Target, a virion structural protein: MTFSVSKYKEKAPQIEAVEFRDMADAGLLANFAKAESFNAHVPNGELTLFLTASRFITLSVSDVLIKNGEEVSVMKGEDFYKQYEPA

Starting nanobody binder, numbered sequentially along its chain: EVQLVESGGGVVQPGRSLRLSCAASGFTLSSHVMHWVRQAPGKGLEWIGNIREGGIKLYNPSLKSLVTISRDDSTNTLYLQMNSLRAEDTAIYYCARTDSYTRVVNVGDLEYWGKGTLVTVSS

Here is the predicted structure of the unmutated complex.
């Protein structure tokens, strides 16, 4: 047997994501997150997704909604696009 | 020291209205996100709504037509107005605070809680 050192790189994470760009997409974002319902605050451009009676997520325009398996999270768009690229 | 004290609970008949109070000390209410949360007997926590800086309010959609959140900055007091009360509204009602605005809220993780006030809706 020959001892050898090999280089490896970490696989890129694969997640699903959608940017909140338009309040008209509120229902689609809610469906993506499997939210029970949502609230739209149009003057501030805020969308709240009610996941359970005790858990909710609020998105501002340009935020990115992320789904990793069953886990739903949110990032600012500027941070998301620094970290992720299309698969 | 941050303290939150709820009051105004009691026994009320179905269909009536009730206003709960939450007296805050150790901080200024208008500078934080303040929540109302309830827990019915044998059930989990249910988020009712919040009010944040600028007076912006958000409600649990299933309760929105029944409740109104307000605050009085001069007395540093948070209020919950409940209308058309039903037996299923029987619960311990809490006010709670978070230190900062966050995009994700899990009610069980809110940082400061009052002791709660019991509301019983019964004939």
């Amino acid at each position: 047997m020959t001892f050898s050192v090999s280089k490896y790189k970490e696989k890129a994470p694969q997640i699903e994501a959608v940017e909140f760009r338009d309040m008209a997409d509120a229902g689609l974002l809610a469906n993506f997150a499997k939210a029970e319902s949502f609230n739209a605050h149009v003057p501030n451009g805020e969308l709240t997704l009610f996941l359970t009676a005790s858990r909710f997520i609020t998105l501002s325009v340009s935020d990115v909604l992320i789904k990793n398996g069953e886990e739903v999270s949110v990032m600012k768009g500027e941070d998301f696009y620094k970290q992720y690229e299309p698969a | 020291e941050v303290q939150l004290v709820e009051s105004g609970g009691g026994v009320v008949q179905p269909g009536r209205s009730l206003r709960l109070s939450c007296a805050a000390s150790g901080f200024t209410l208008s500078s934080h996100v303040m929540h109302w949360v309830r827990q019915a007997p044998g059930k989990g926590l249910e988020w009712i709504g919040n009010i944040r800086e600028g007076g912006i309010k958000l409600y649990n959609p299933s309760l929105k037509s029944l409740v109104t959140i307000s605050r009085d900055d001069s007395t540093n007091t948070l209020y919950l107005q409940m209308n058309s009360l039903r037996a299923e509204d029987t619960a311990i009602y809490y006010c709670a605070r978070t230190d900062s605005y966050t995009r994700v809220v899990n009610v069980g993780d809110l940082e400061y809680w009052g002791k709660g006030t019991l509301v019983t809706v019964s004939s």

All structures and outcomes here are computed, not measured, and each effect comes from comparing predicted interfaces.

## Candidate 1: L58S

Binder Leu58, in CDR2, rests against target Asn39, Thr48 and Phe50. Would you expect L58S to destabilise the complex?

Yes, the complex is predicted to be greatly destabilised, and the binder cannot be placed with confidence. Serine is small and polar, so it probably leaves bare a patch that leucine covers well. The starting design remains the parent, meaning the best design so far, on which the next candidate is built.

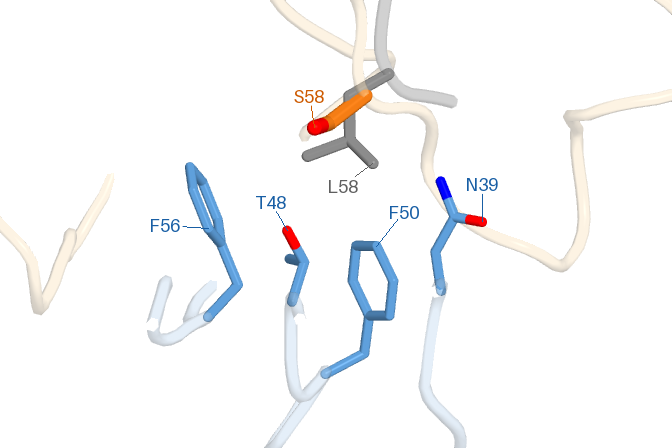
L58S beside target Asn39, Thr48, Phe50 and Phe56, with the old side chain gray, the new one orange and target residues blue. Here and below, any dashes link polar atoms that lie close in one sampled model; the discussion ignores those that don't recur across predictions.

## Candidate 2: R103K/N106L

In CDR3, binder Arg103 forms a backbone hydrogen bond with target Thr58 and a salt bridge with Asp63, and touches Val74 and Lys76. Binder Asn106 lies against target Arg55. Is R103K/N106L a help, a hindrance, or neither?

A serious hindrance, the prediction says, so the parent stays. No reliable bound structure emerges. Lysine keeps the positive charge, while leucine puts a nonpolar group beside a charged target residue, but this pair alone cannot show which mutation does the harm.

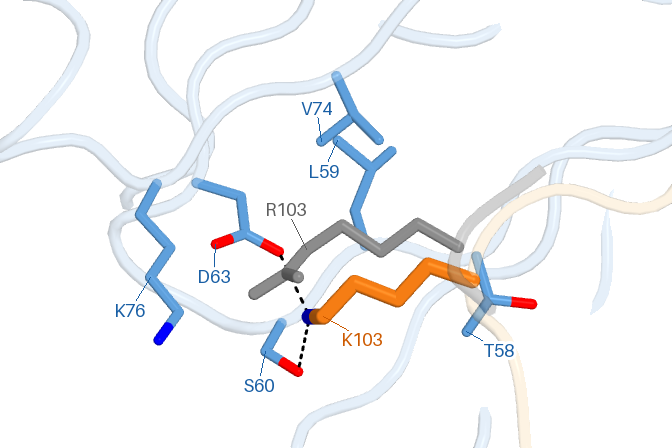
R103K with target Thr58, Leu59, Ser60, Asp63, Val74 and Lys76.

## Candidate 3: R103K

Binder Arg103 pairs with target Asp63 but also sits near the like charge of target Lys76. Does R103K alone leave binding unchanged?

Yes, predicted binding is about the same, and the parent is retained. Lysine keeps the salt bridge, the backbone bond to target Thr58 and the contact with Val74, while no longer touching Lys76. Either positive side chain seems to serve, which points to N106L as the likely problem in candidate 2.

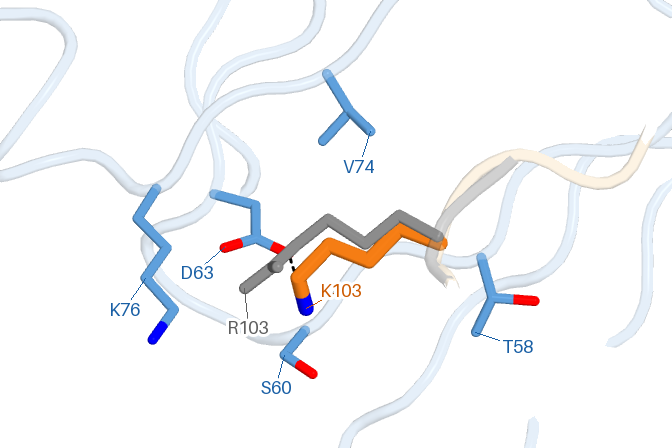
R103K with target Thr58, Ser60, Asp63, Val74 and Lys76.

## Candidate 4: R103K/V104E

Binder Arg103 bridges to target Asp63, and its neighbour Val104 touches only target Ile57. Is binding gained or reduced with R103K/V104E?

Gained, by prediction, and this candidate becomes the parent. Binder Glu104 still touches target Ile57 and adds a salt bridge with Arg55, packing against Ser73 and Val74, and a hydrogen bond to the Val74 backbone. Binder Lys103 keeps its salt bridge. Since R103K alone is neutral, the gain probably comes from glutamate reaching polar partners that valine cannot use.

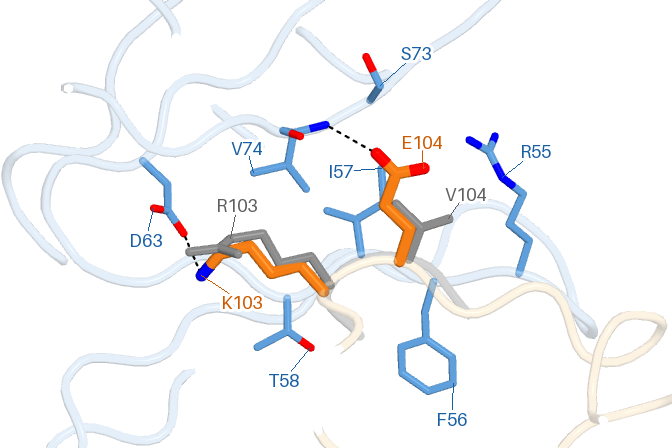
R103K/V104E with target Arg55, Phe56, Ile57, Thr58, Asp63, Ser73 and Val74.

## Candidate 5: R52H/N106Y

Binder Arg52, in CDR2, forms a salt bridge with target Glu46, while binder Asn106 only grazes target Ser54 and Arg55. Would R52H/N106Y be a step backward?

Yes, predicted binding worsens sharply, and neither mutation is kept. The binder's placement is too uncertain to read contacts from. Histidine, shorter and mostly uncharged, is unlikely to sustain the salt bridge, and tyrosine may be too bulky for its site. Either could be responsible.

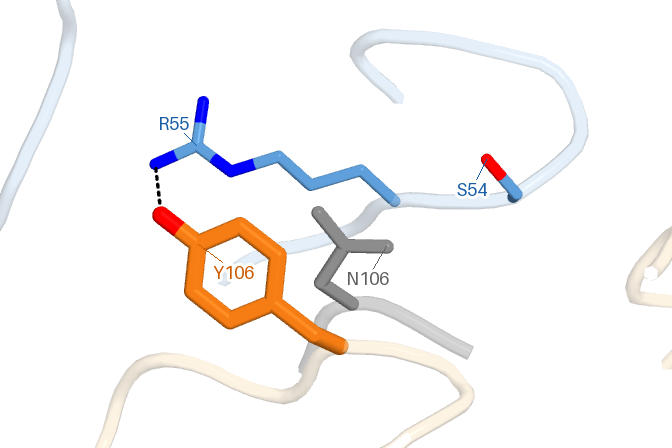
N106Y with target Ser54 and Arg55.

## Candidate 6: L58Q/K103L

Binder Leu58 covers target Asn39, Thr48, Phe50 and Phe56. Binder Lys103 pairs with target Asp63 and also meets Thr58, Val74 and Lys76. How does L58Q/K103L bind compared with the parent?

It is predicted to bind far more weakly and is dropped. No dependable complex is found. Glutamine brings a polar group to a partly aromatic patch, and leucine removes the charge facing target Asp63, so both are plausible causes.

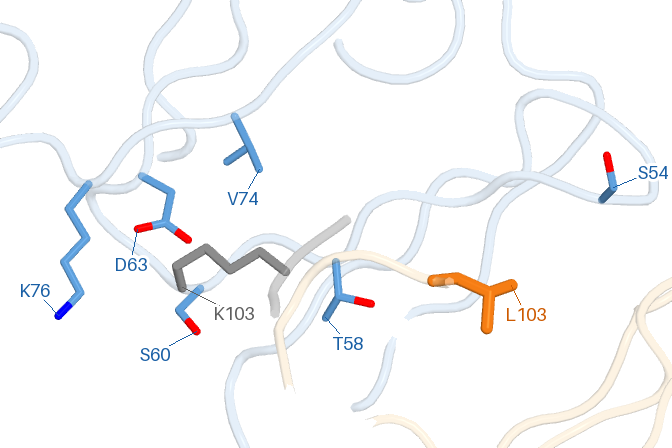
K103L laid onto the parent's pose, with target Ser54, Thr58, Ser60, Asp63, Val74 and Lys76.

## Candidate 7: I56L/N106D

Binder Ile56 only brushes target His41 and Asn44, and binder Asn106 is similarly loose against target Ser54 and Arg55. Would you expect I56L/N106D to destabilise the complex?

No, the complex is predicted to be stabilised, and both mutations pass into the new parent. Binder Leu56 now settles against target His41, and binder Asp106 against target Arg55. Leucine's different branching may fit the ring better, and aspartate may benefit from the nearby positive charge, although no salt bridge appears. This candidate does not separate their contributions.

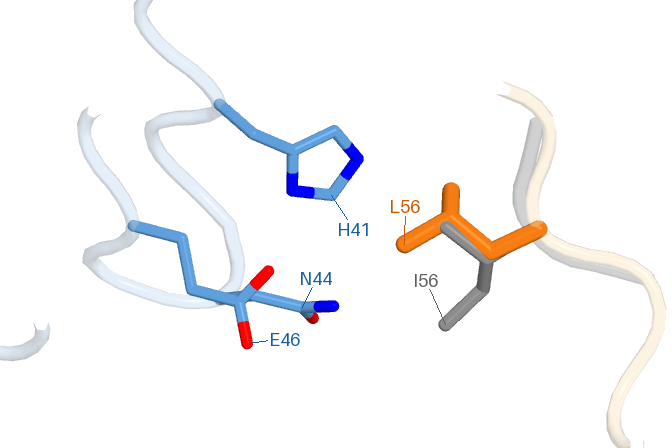
I56L with target His41, Asn44 and Glu46.

## Candidate 8: T102V

Binder Thr102, in CDR3, has no lasting contact with the target. What is your verdict on T102V: a help, a hindrance, or neither?

Neither, really: predicted binding is about the same, and the parent stands. Valine makes no lasting contact either, so swapping a hydroxyl for a methyl probably matters little here. A hydrogen bond appears between binder Lys103 and target Ser60, without evident benefit.

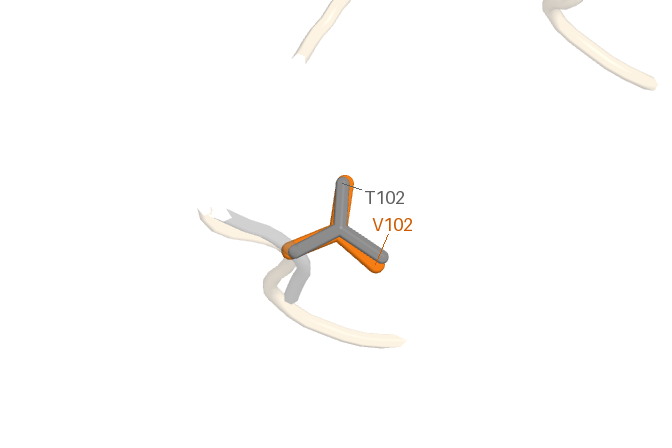
T102V, with no target residue close enough to be drawn.

## Candidate 9: L56I/E104V

Binder Leu56 leans on target His41, and binder Glu104 engages target Arg55, Ile57, Ser73 and Val74. Does L56I/E104V, which restores both starting residues, leave binding unchanged?

No, predicted binding goes down, so the parent is kept. Isoleucine only skims target His41 and Asn44, and valine retains just the contact with target Ile57. Losing glutamate's salt bridge and hydrogen bond is the likelier cause, in line with candidate 4, though L56I may contribute.

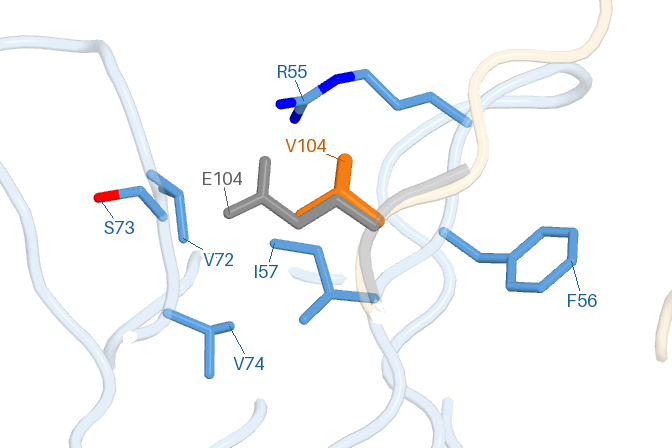
E104V with target Arg55, Phe56, Ile57, Val72, Ser73 and Val74.

## Candidate 10: E104Y

Binder Glu104 pairs with target Arg55 and hydrogen bonds to the backbone of target Val74. Is binding gained or reduced with E104Y?

Neither; predicted binding is about unchanged, and glutamate stays. Tyrosine hydrogen bonds to target Arg55 and lies against Ile57, but gives up Ser73 and Val74. Its broad ring may make up for those losses, which suggests that a negative charge is not essential here.

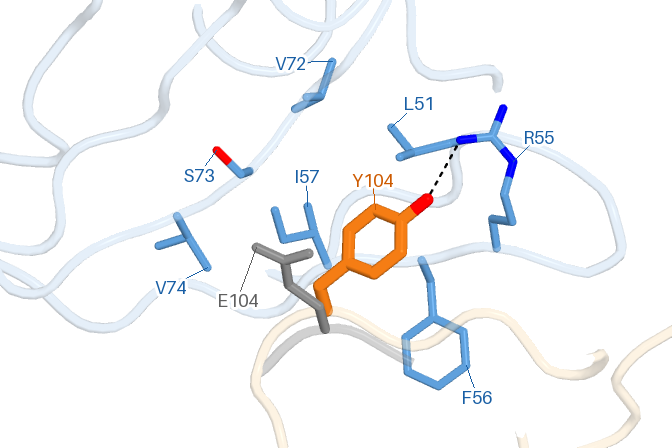
E104Y with target Leu51, Arg55, Phe56, Ile57, Val72, Ser73 and Val74.

## Candidate 11: R52H/V107N

Binder Arg52 bridges to target Glu46, and binder Val107 holds target Ser54 through packing and a backbone hydrogen bond. Would R52H/V107N set this binder back?

Yes, predicted binding worsens greatly, and the candidate is discarded. The modelled arrangement is too uncertain to interpret. R52H also features in the large loss of candidate 5, which casts suspicion on breaking the salt bridge, but each time another mutation accompanies it.

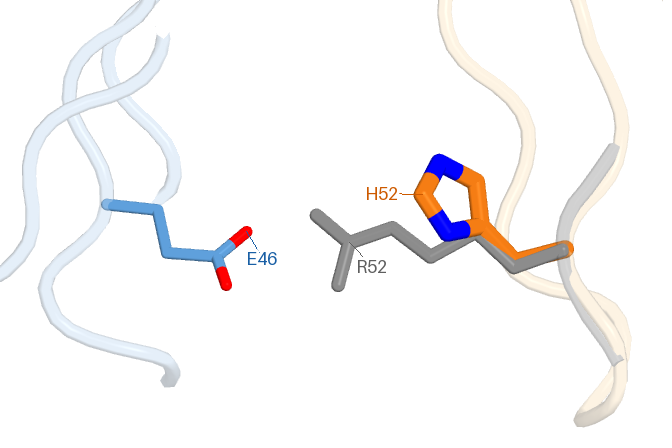
R52H laid onto the parent's pose, with target Glu46.

## Candidate 12: K103M/V107M

Binder Lys103 offers its charge to target Asp63, and binder Val107 sits against target Ser54. How does K103M/V107M compare with the parent?

It is expected to bind much more weakly, and the parent remains. Both methionines keep their backbone bonds. Binder Met103 touches target Val74, Met75 and Lys76 but loses Asp63, while binder Met107 still meets target Ser54. Binder Glu104 also loses its hydrogen bond to target Val74. The missing polar interactions probably hurt, though the longer side chain at binder position 107 may share the blame.

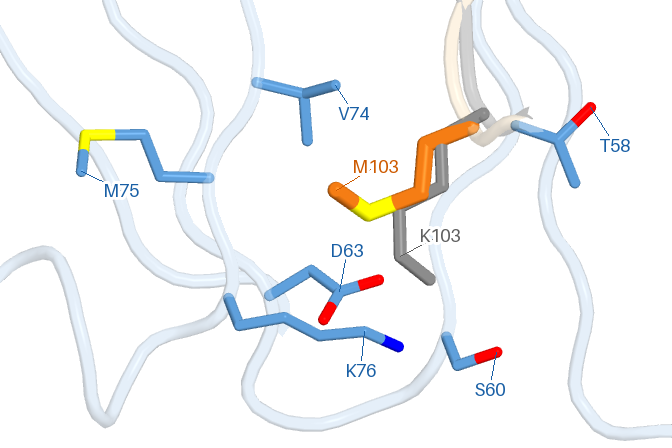
K103M with target Thr58, Ser60, Asp63, Val74, Met75 and Lys76.

## Candidate 13: E104H

Binder Glu104 reaches target Arg55, Ile57, Ser73 and Val74. Would you expect E104H to destabilise the complex?

Yes, the complex is predicted to be less stable, and the mutation is left behind. Histidine hydrogen bonds to target Arg55 and touches Ile57, and binder Lys103 gains a bond to target Ser60. The salt bridge and the contacts with target Ser73 and Val74 disappear. Tyrosine loses these too at no evident cost, so contacts alone do not explain the difference; perhaps the smaller ring compensates less.

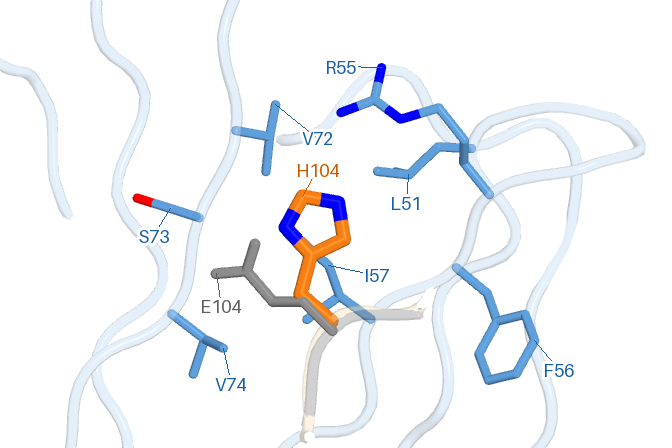
E104H with target Leu51, Arg55, Phe56, Ile57, Val72, Ser73 and Val74.

## Candidate 14: R52L/E104Q

Binder Arg52 and Glu104 form salt bridges with target Glu46 and Arg55, respectively. Does R52L/E104Q help, hinder, or do neither?

It is a major hindrance to predicted binding and is not adopted. Binder Leu52 finds no stable partner on the target. Binder Gln104 preserves the packing with target Ile57 and Ser73 and the bond to the Val74 backbone, but no longer pairs with Arg55. Removing both charge pairs probably explains the loss, in unknown proportions.

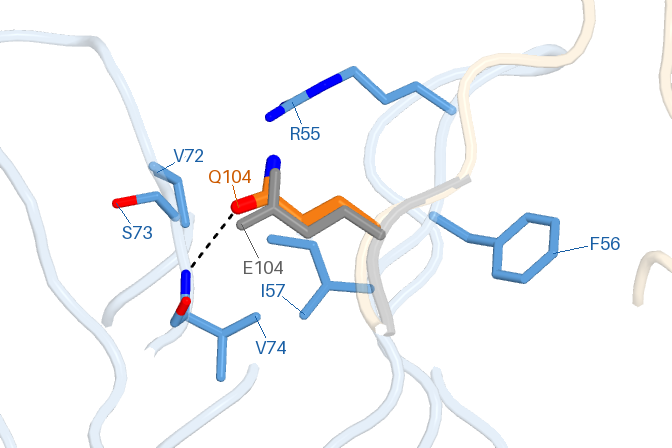
E104Q with target Arg55, Phe56, Ile57, Val72, Ser73 and Val74.

## Candidate 15: K103E/E104M

Binder Lys103 and Glu104 face opposite charges on target Asp63 and Arg55. Does K103E/E104M leave binding unchanged?

No, computed binding falls, and the parent carries on. Both salt bridges vanish. Binder Glu103 keeps the backbone bond to target Thr58 and touches Val74, while binder Met104 lies against target Leu51 and Ile57. A contact between binder Glu46 and target Ala53 is also lost. Poorer charge matching is the likely cause, yet the drop is milder than in candidate 12, so losing the Asp63 bridge may not explain all of that earlier result.

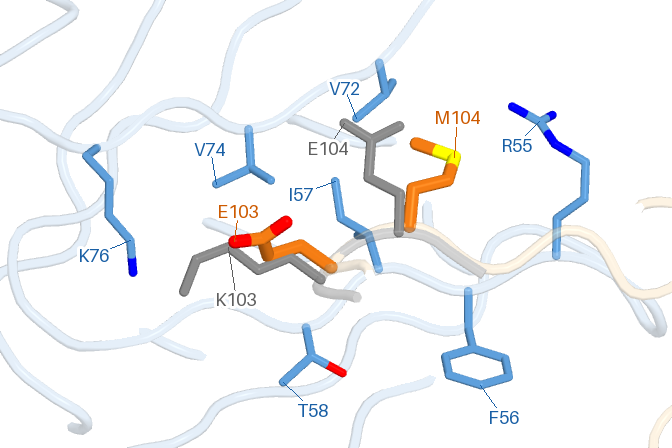
K103E/E104M with target Arg55, Phe56, Ile57, Thr58, Val72, Val74 and Lys76.

## Candidate 16: L56I/T98R

Binder Leu56 touches target His41, whereas binder Thr98 has no consistent target contact. Is binding gained or reduced with L56I/T98R?

Neither; the prediction is about level, so the parent is unchanged. Isoleucine reaches target His41 this time, binder Arg98 finds no steady partner, and binder Glu46 loses touch with target Ala53. The apparent tolerance for isoleucine hints that N106D matters more in candidate 7, and E104V in candidate 9.

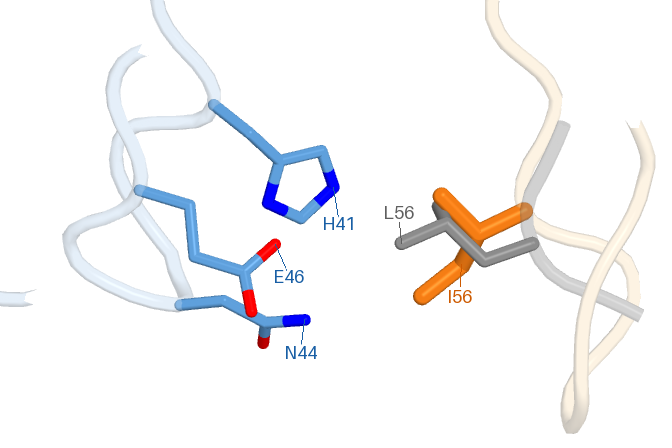
L56I with target His41, Asn44 and Glu46.

## Candidate 17: V105W

Binder Val105 lies against target Phe56, and their backbones share a hydrogen bond. Would V105W be a step backward?

Yes, a large one for predicted binding, so valine stays. Tryptophan keeps both the bond and the packing, leaving the loss unexplained by the contacts. One possibility is that its bulk strains the fit where the two backbones run close together.

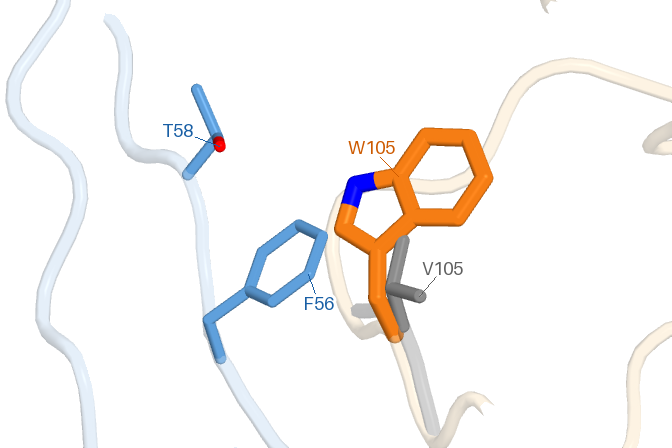
V105W with target Phe56 and Thr58.

## Candidate 18: E104P

Binder Glu104 pairs with target Arg55 and lies between residues that bond to the backbone of target Thr58 and Phe56. How does E104P bind relative to the parent?

Far more weakly, according to the prediction, and it is set aside. No trustworthy bound arrangement results. Proline removes glutamate's polar interactions and restricts the backbone, so it may also distort the stretch of CDR3 that pairs with the target strand.

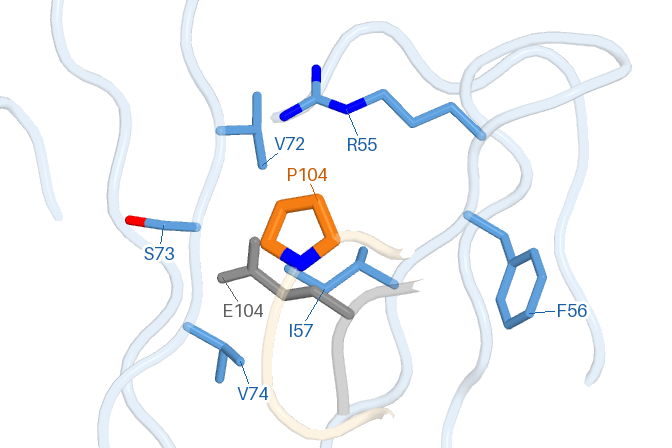
E104P with target Arg55, Phe56, Ile57, Val72, Ser73 and Val74.

## Candidate 19: Y101F

Binder Tyr101 makes only glancing contact with target Glu46 and Thr58. Would you expect Y101F to destabilise the complex?

No, the complex is predicted to be stabilised, and this candidate becomes the parent. Binder Phe101 packs against target Thr58, although binder Glu46 loses its contact with target Ala53. Removing the hydroxyl probably lets the ring settle closer without burying a polar group.

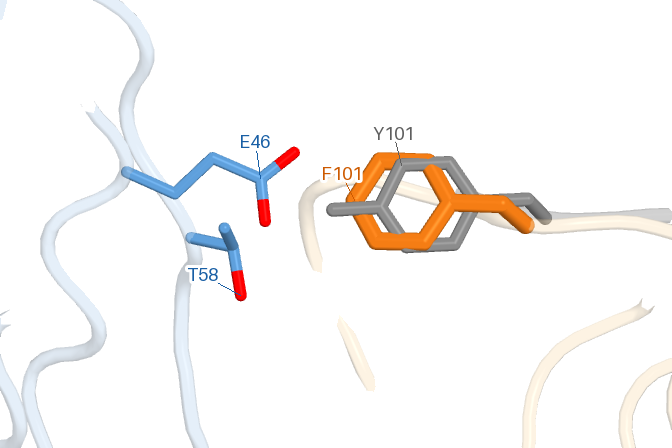
Y101F with target Glu46 and Thr58.

## The resulting design

The best design overall is candidate 19: EVQLVESGGGVVQPGRSLRLSCAASGFTLSSHVMHWVRQAPGKGLEWIGNIREGGLKLYNPSLKSLVTISRDDSTNTLYLQMNSLRAEDTAIYYCARTDSFTKEVDVGDLEYWGKGTLVTVSS

It carries I56L/Y101F/R103K/V104E/N106D. Its predicted binding is far better than that of the starting nanobody, and its interface is modelled with confidence.

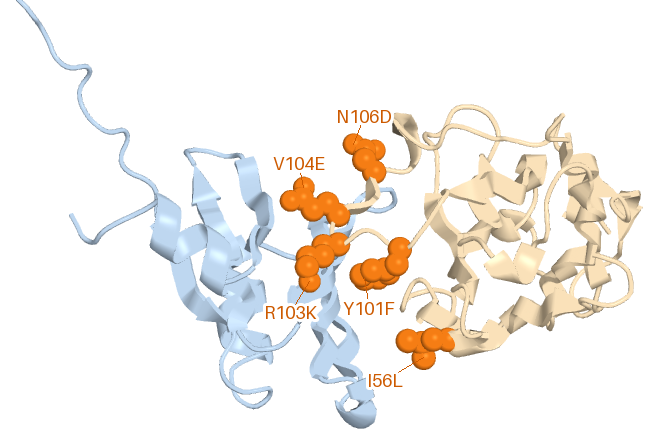
The whole final complex, with the target pale blue, the binder pale orange and the side chains that differ from the start as orange spheres.

## What this target wants from a binder

The predictions favor a CDR3 that runs alongside the target backbone, with binder positions 103, 105 and 107 hydrogen bonded to target Thr58, Phe56 and Ser54. Along that stretch, binder position 103 suits lysine or arginine facing target Asp63. Position 104 suits glutamate, or about equally tyrosine, reaching target Arg55 and Ile57. Compact valine is favored at 105 and is the safest choice at 107. Phenylalanine is preferred to tyrosine at 101, and aspartate at 106 looks useful beside target Arg55, though it is never tested alone.

Outside CDR3, the favored designs keep binder Leu58 on the patch around target Phe50, binder Arg52 paired with target Glu46, and leucine or isoleucine at binder position 56 against target His41. Binder framework residues Trp47 and Pro61 also touch target Phe50, but no candidate varies them.

The predictions argue directly against serine at binder position 58, tryptophan at 105, and proline or histidine at 104. Paired mutations suggest, less firmly, avoiding loss of the positive charge at 52 or 103, glutamine at 58, valine at 104, leucine or tyrosine at 106, and asparagine or methionine at 107.